The target is a DUF4254 domain-containing protein from Nocardia.

Target sequence: MLRSARALAELHTRRAQVADPILIAEIDCRRGELIDDINEWVERELPGYRTGVALRTDVLGPMVDRMAGSWVAANRAIDRDGARSDTTHKHWYHLAELVDGYTDLVSGVATPPAR

Starting binder sequence: MSISLSEFKKILKKELKSEFPDVDVNDVNKKQYKTIKDYLKDSDDVDDEEKEKILEAVENDEEDIDKFISSSKASPILKAMLKTSAVYVIFFII

Computed backbone of the complex, before any changes:
Amino acid sequence: MLRSARALAELHTRRAQVADPILIAEIDCRRGELIDDINEWVERELPGYRTGVALRTDVLGPMVDRMAGSWVAANRAIDRDGARSDTTHKHWYHLAELVDGYTDLVSGVATPPAR
Amino acid sequence: MSISLSEFKKILKKELKSEFPDVDVNDVNKKQYKTIKDYLKDSDDVDDEEKEKILEAVENDEEDIDKFISSSKASPILKAMLKTSAVYVIFFII
């Protein structure tokens, strides 16, 4: 998982630096592959906590990708505008929302009622 | 069974030690520590005693960060930064 997550953060860094649509499409294709790798890691390493709930093993990969993008954006905002800027705060609030979403997912807070 | 954020963070730290044995876990905590310390330096909404408690929780990698946050006088943005501790484990190499 960590190797794929690091690669996602690097791809988000590169994506922010390029304007060529062909290069952006290649970066996004690679992000998709890394997202799939993370979801496969979840199936291998965490199979026991998925039993009997509507949790999806295909959710963590996209969440890690969003965290990578928001983390990269926050660090760039610190460098450009400082740690207390509205842009930096926006990205940290978004990261916290993603962490809360992970917590809700794994705790089963959104489990649908049995039928 | 559910997995808490604390347990997920522990799973990631085990992977870190196994896959990246040359990486010092304390360097990951140092980046989070520095970010929060620098933010607190300009904060006047948190007294010095609370600043020390926050930095100690970060340095010691507080296992129940949600419980610490709920009792803390820290601002909403600072609580958001504290919640993101798992992000530093995931992306420490950038």

All structures and binding effects described here are predictions from modelled complexes, not measurements.

The first variant combines p.Phe91Trp and p.Ile93Leu. In the starting binder, which is the initial baseline, Phe91 sits against the target's Ala5, Ala9, Val64, Met67, Ala68 and Trp71, and Ile93 touches target Arg6. Predicted binding is essentially unchanged, so neither mutation is kept. Trp91 retains Met67, Ala68 and Trp71 but loses the others, while Leu93 makes a backbone hydrogen bond to Arg6. This hydrophobic patch seems to accept a larger ring without rewarding it.

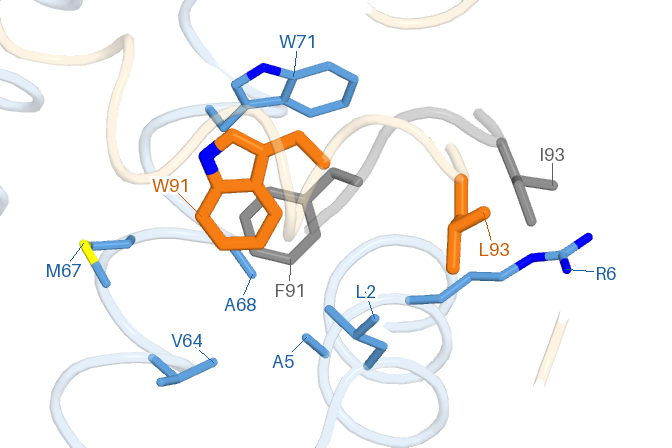
The p.Phe91Trp and p.Ile93Leu sites near target Arg6, Met67, Ala68 and Trp71, with old side chains gray, new ones orange and target residues blue. These views use one predicted model apiece and draw its polar contacts as dashes; some don't hold up in repeat predictions, and the text doesn't count them.

Next, p.Ile77Ser comes with p.Ile94Asn. Ile77, in the binder's fifth helix, contacts target His89 and Tyr93 and hydrogen-bonds to the latter through its backbone. The terminal Ile94 touches target Ala9. The pair is computed to be unfavorable, and the binder cannot be placed reliably. Both mutations swap a hydrophobic side chain for a polar one, which probably costs nonpolar contact, though either could be responsible.

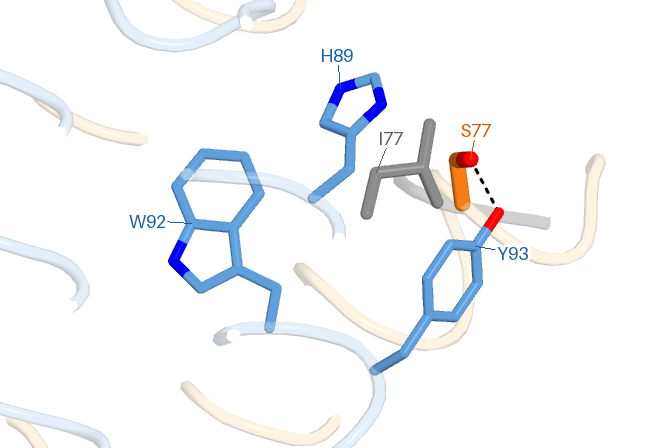
The p.Ile77Ser site with target His89, Trp92 and Tyr93.

The mutation p.Phe8Tyr adds a hydroxyl to a ring in the first helix that rests against target Met1, Trp41 and Tyr102. Predicted binding stays about the same. Tyr8 hydrogen-bonds to Tyr102, keeps Trp41 and reaches Leu46 and Val106, but leaves Met1. A new hydrogen bond need not be a net gain, since a polar group gives up water to form it.

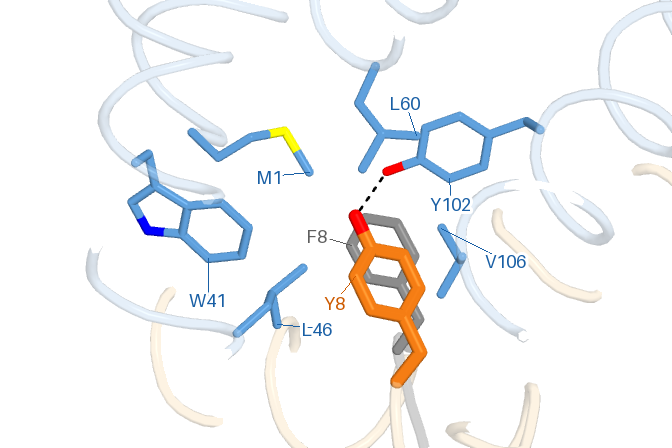
The p.Phe8Tyr site among target Met1, Trp41, Leu46, Tyr102 and Val106.

Another variant pairs p.Asp42Ala with p.Pro76Val. Binder Asp42 lies against target Arg84, and Pro76 only grazes target Tyr93. Predicted binding is reduced, and the model settles on no dependable arrangement. Removing a negative charge beside an arginine could hurt, as could replacing a proline that shapes the fifth helix, but the two effects cannot be separated.

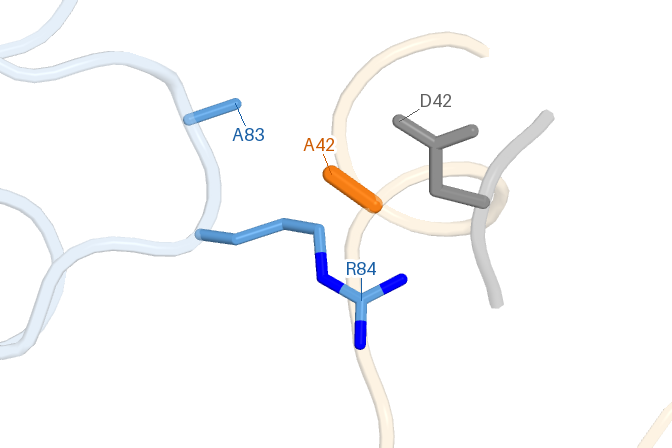
The p.Asp42Ala site beside target Ala83 and Arg84.

With p.Phe20Asn, the change falls on a binder loop residue that leans on target Arg3. It makes little difference to predicted binding. Asn20 just brushes Arg6, and the neighboring binder Glu19 loses its salt bridge to Arg3 while still hydrogen-bonding to it. Neither the ring nor that ion pair appears essential here.

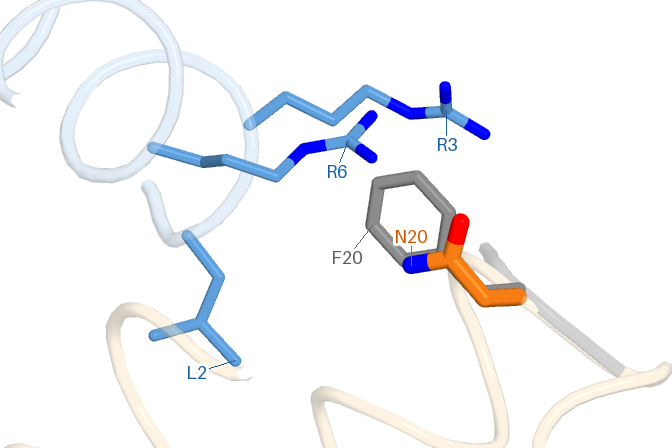
The p.Phe20Asn site near target Leu2, Arg3 and Arg6.

Then p.Lys31Arg is combined with p.Phe91Leu. Binder Lys31 has no consistent contact with the target, whereas Phe91 occupies the patch around target Met67, Ala68 and Trp71. The computed effect is roughly neutral. Arg31 also stays clear of the target, and Leu91 shifts to Trp71 and Leu95, with a backbone hydrogen bond to Trp71. A branched aliphatic residue can apparently find alternative contacts, at least in this pairing.

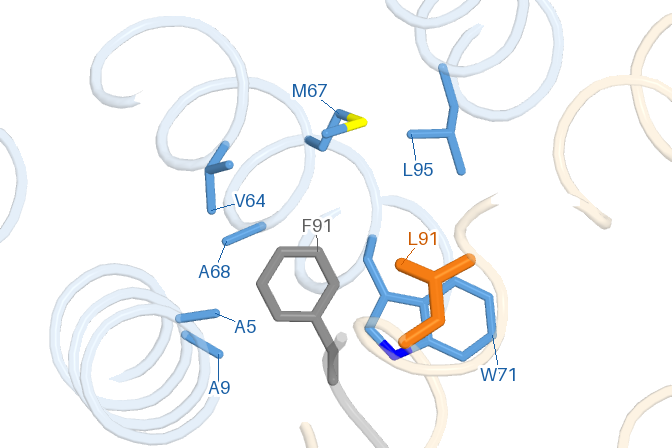
The p.Phe91Leu site with target Met67, Ala68, Trp71 and Leu95.

The following variant carries p.Tyr39Asp and p.Ala80Asn. Tyr39, in the binder's second helix, touches target Ala83, Arg84 and His89, with a backbone hydrogen bond to Arg84 and another hydrogen bond to His89. Ala80 sits against target Tyr93. Together the mutations are computed to be unfavorable, and no trustworthy binding geometry emerges. Aspartate may cover too little of the surface that tyrosine did, or asparagine may crowd Tyr93.

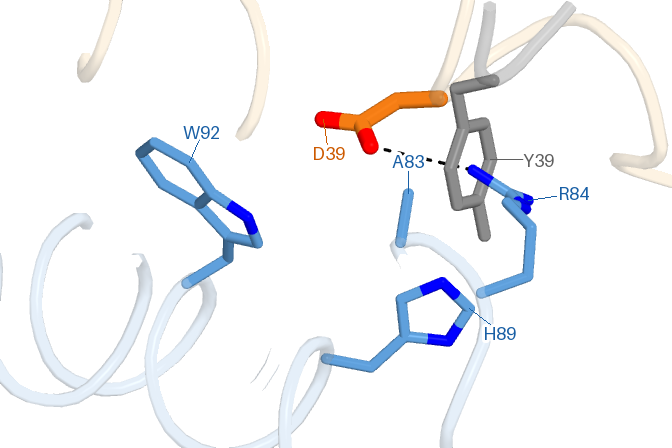
The p.Tyr39Asp site with target Ala83, Arg84, His89 and Trp92.

The single mutation p.Ile77Phe changes the binder residue that meets target His89 and Tyr93. Predicted binding is greatly improved, and this variant becomes the baseline. Phe77 keeps both neighbors and adds Ala83, Thr88 and Trp92, while binder Val87 picks up target Met67 and Val99. The ring probably fills an aromatic-lined recess that isoleucine only partly occupied. The gain comes despite lost hydrogen bonds, including those from binder Tyr39 to His89 and Ser43 to Arg84, which suggests that fit matters more here than those polar contacts.

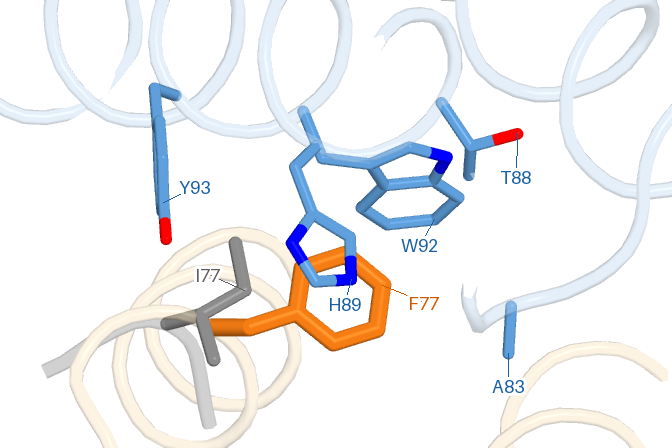
The p.Ile77Phe site among target Ala83, Thr88, His89, Trp92 and Tyr93.

On this baseline, p.Phe91Met replaces a ring that contacts target Ala5, Val64, Met67, Ala68 and Trp71. The result is reduced predicted binding. Met91 makes only a glancing contact with Met67, and binder Val87 loses that residue. Hydrophobicity alone seems insufficient: tryptophan and leucine both held on to Trp71, albeit in paired variants on the earlier baseline, and the flexible methionine does not.

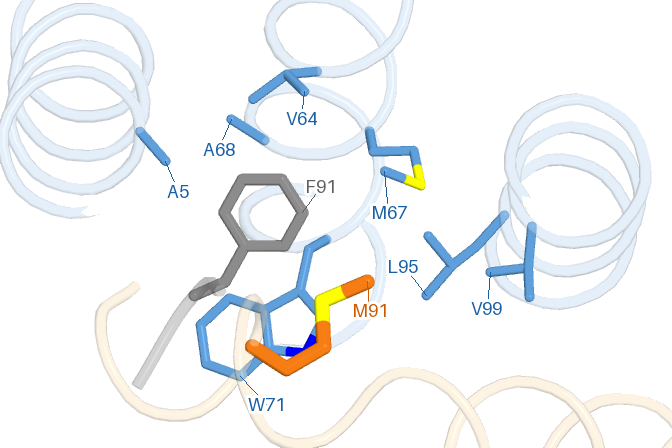
The p.Phe91Met site near target Val64, Met67, Ala68 and Trp71.

In p.Met81Tyr, the residue replaced lies one helical turn from binder Phe77 and rests on target Trp92. The mutation is computed to be strongly unfavorable. Tyr81 still touches Trp92, but Phe77 loses Thr88, and new contacts appear far away, such as binder Ile11 with target Leu46. The rigid ring may nudge the binder out of its preferred seating, although the contacts do not really explain so large a drop.

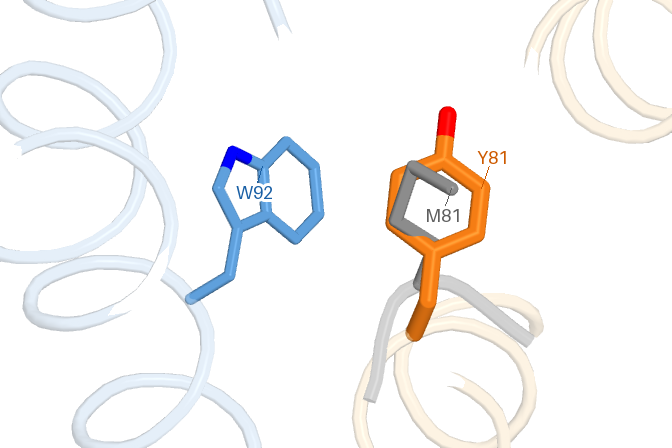
The p.Met81Tyr site against target Trp92.

Further along that helix, p.Lys83Phe changes a lysine that lies against target Ala96 and Asp100 and forms a salt bridge with the aspartate. Predicted binding is sharply reduced, and the binder's position becomes uncertain. Lysine offers a slim nonpolar stem for Ala96 and a positive tip for Asp100. Phenylalanine likely fails by putting a bulky, uncharged ring beside a carboxylate that has lost its partner.

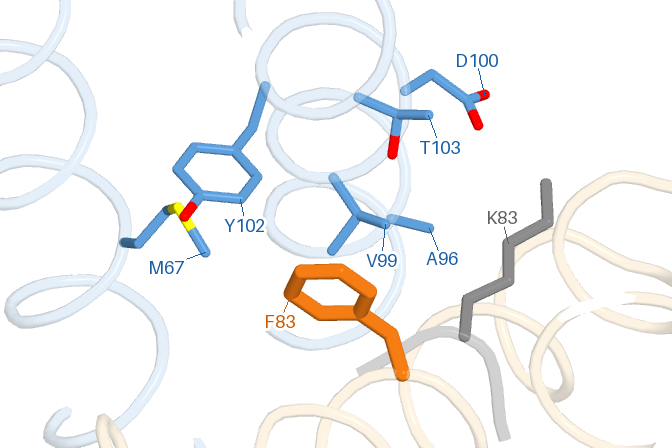
The p.Lys83Phe site near target Ala96, Val99, Asp100 and Thr103.

Now p.Met1Ser and p.Thr35Ile are made together. The binder's own Met1 touches target Gly48, and Thr35, in the second helix, touches target Ile78. The combination is computed to be favorable, and both mutations enter the baseline. Ser1 only skims target Ala110 and Thr111, while Ile35 keeps the Ile78 contact. Replacing threonine's hydroxyl with hydrocarbon plausibly suits that nonpolar partner, but this variant cannot assign the gain to either mutation.

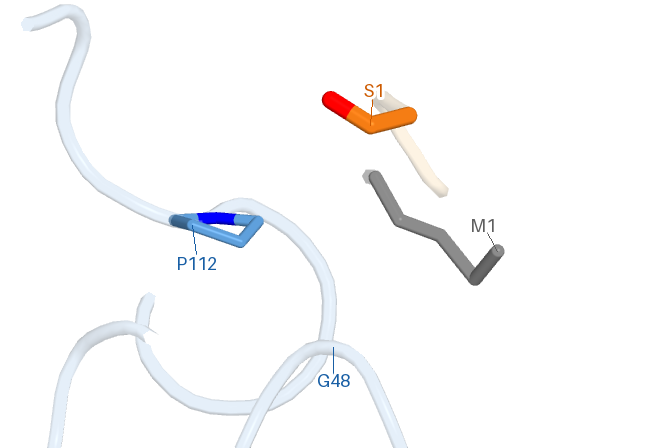
The p.Met1Ser site near target Gly48 and Pro112.

The mutation p.Ile35Gly removes the side chain that now meets target Ile78. There is a large reduction in predicted binding. Gly35 has no lasting target contact, and binder Tyr39 moves from target Arg84 to Ala83. This supports a role for a side chain at position 35, though glycine may also loosen the helix, and it does not show how much isoleucine gained over threonine.

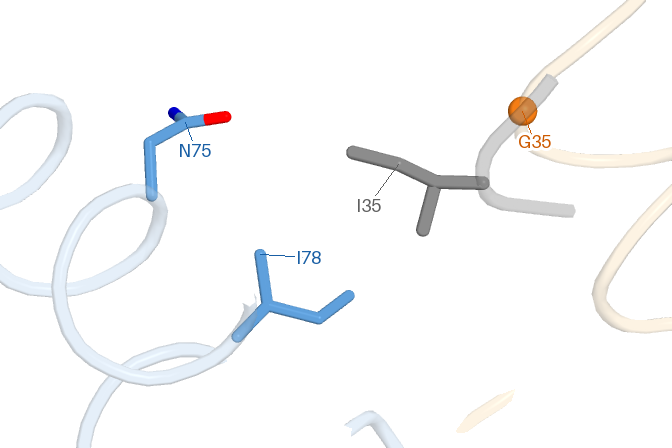
The p.Ile35Gly site with target Asn75 and Ile78.

Next come p.Ile3Met and p.Ile90Phe together. Binder Ile3, in the N-terminal loop, is only marginally in contact with target Ala110, and Ile90 sits against target Met1 and Tyr102. The pair is computed to be strongly unfavorable. Met3 brushes Leu46, Val106, Ser107 and Ala110. Phe90 adds Leu2 and Ala5 to its neighbors, but binder Leu12 loses target Trp41 and Val87 loses Tyr102. The larger ring may be wedging the surfaces apart.

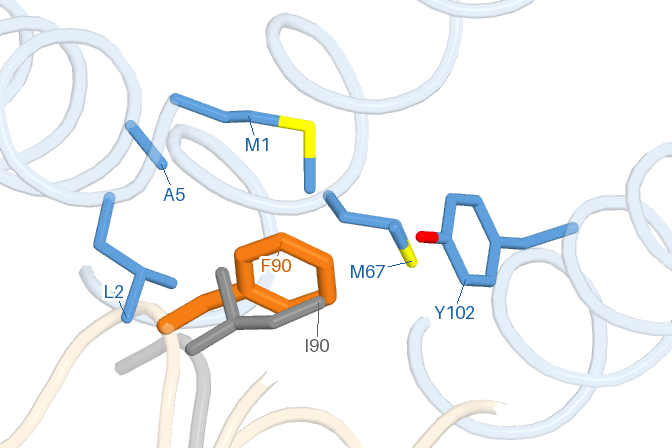
The p.Ile90Phe site among target Met1, Leu2, Ala5 and Tyr102.

Taken alone, p.Ile3Met alters the same light contact with target Ala110. Predicted binding is about level with the baseline. Met3 skims Leu46, Val106, Ser107 and Gly108 without settling against them. Since this mutation is tolerated, p.Ile90Phe is the likely cause of the preceding loss. Binder Tyr39 also loses its backbone hydrogen bond to target Arg84 here, so that bond seems dispensable.

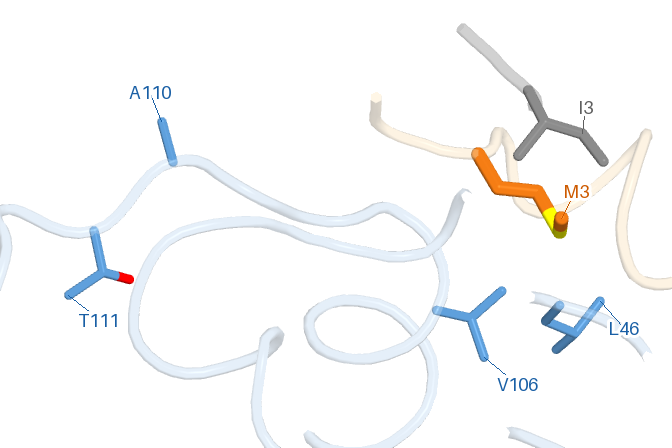
The p.Ile3Met site near target Leu46, Val106, Ala110 and Thr111.

Near the binder's C-terminus, p.Ile93Val shortens a residue that has no persistent target contact in the current baseline. The computed effect on binding is negligible, and the mutation is not kept. Val93 likewise stays off the target, so the lost methyl group presumably had little to contribute.

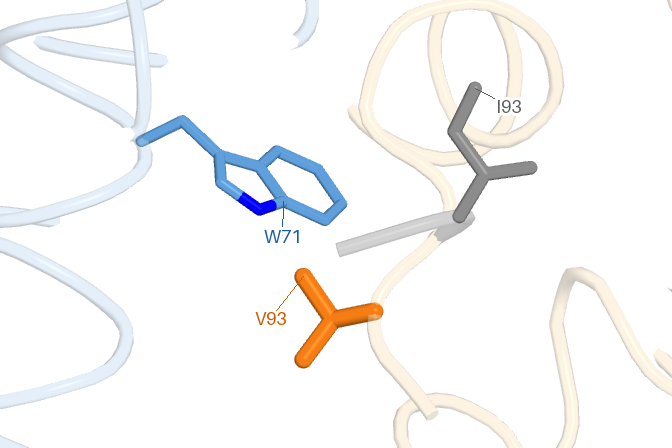
The p.Ile93Val site and target Trp71, with the old binder laid onto the new pose.

The best design overall carries p.Met1Ser, p.Thr35Ile and p.Ile77Phe. Its predicted binding is greatly improved over the start, and its interface is modelled with confidence.

Final binder sequence: SSISLSEFKKILKKELKSEFPDVDVNDVNKKQYKIIKDYLKDSDDVDDEEKEKILEAVENDEEDIDKFISSSKASPFLKAMLKTSAVYVIFFII

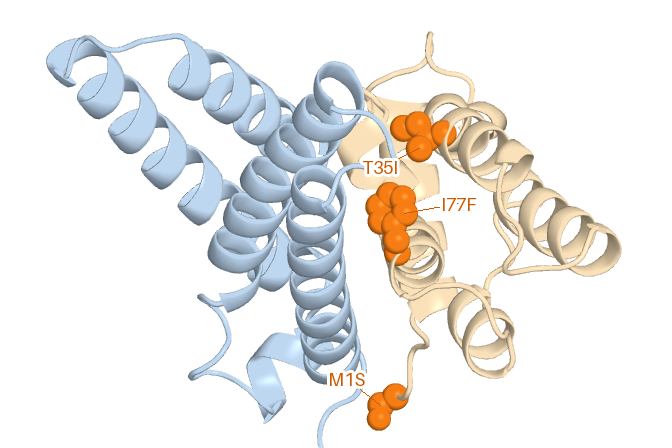
The whole final complex, with the target pale blue, the binder pale orange and side chains that differ from the start as orange spheres.

The predictions favor a binder whose fifth helix fits closely against the target's nonpolar surface. They call for phenylalanine at binder position 77, among target His89, Trp92 and Tyr93, and a positively charged lysine at 83, facing target Asp100. Methionine is preferred to tyrosine at 81, and isoleucine apparently to phenylalanine at 90. Position 91 needs a hydrophobic side chain that reaches target Trp71, with phenylalanine the best-supported choice. In the second helix, isoleucine at 35 suits target Ile78. The first helix adds an aromatic residue at 8 against target Trp41 and Tyr102, while binder positions 3, 20 and 93 tolerate the changes tried.

The predictions argue against glycine at 35, methionine at 91, and aromatic rings at 81, 83 and probably 90. The paired losses at 77 and 94, 42 and 76, and 39 and 80 also call for caution, though none isolates a residue. Extra bulk is favored where the target seems to have room for it, as at 77, and added contacts or hydrogen bonds alone do not guarantee better predicted binding.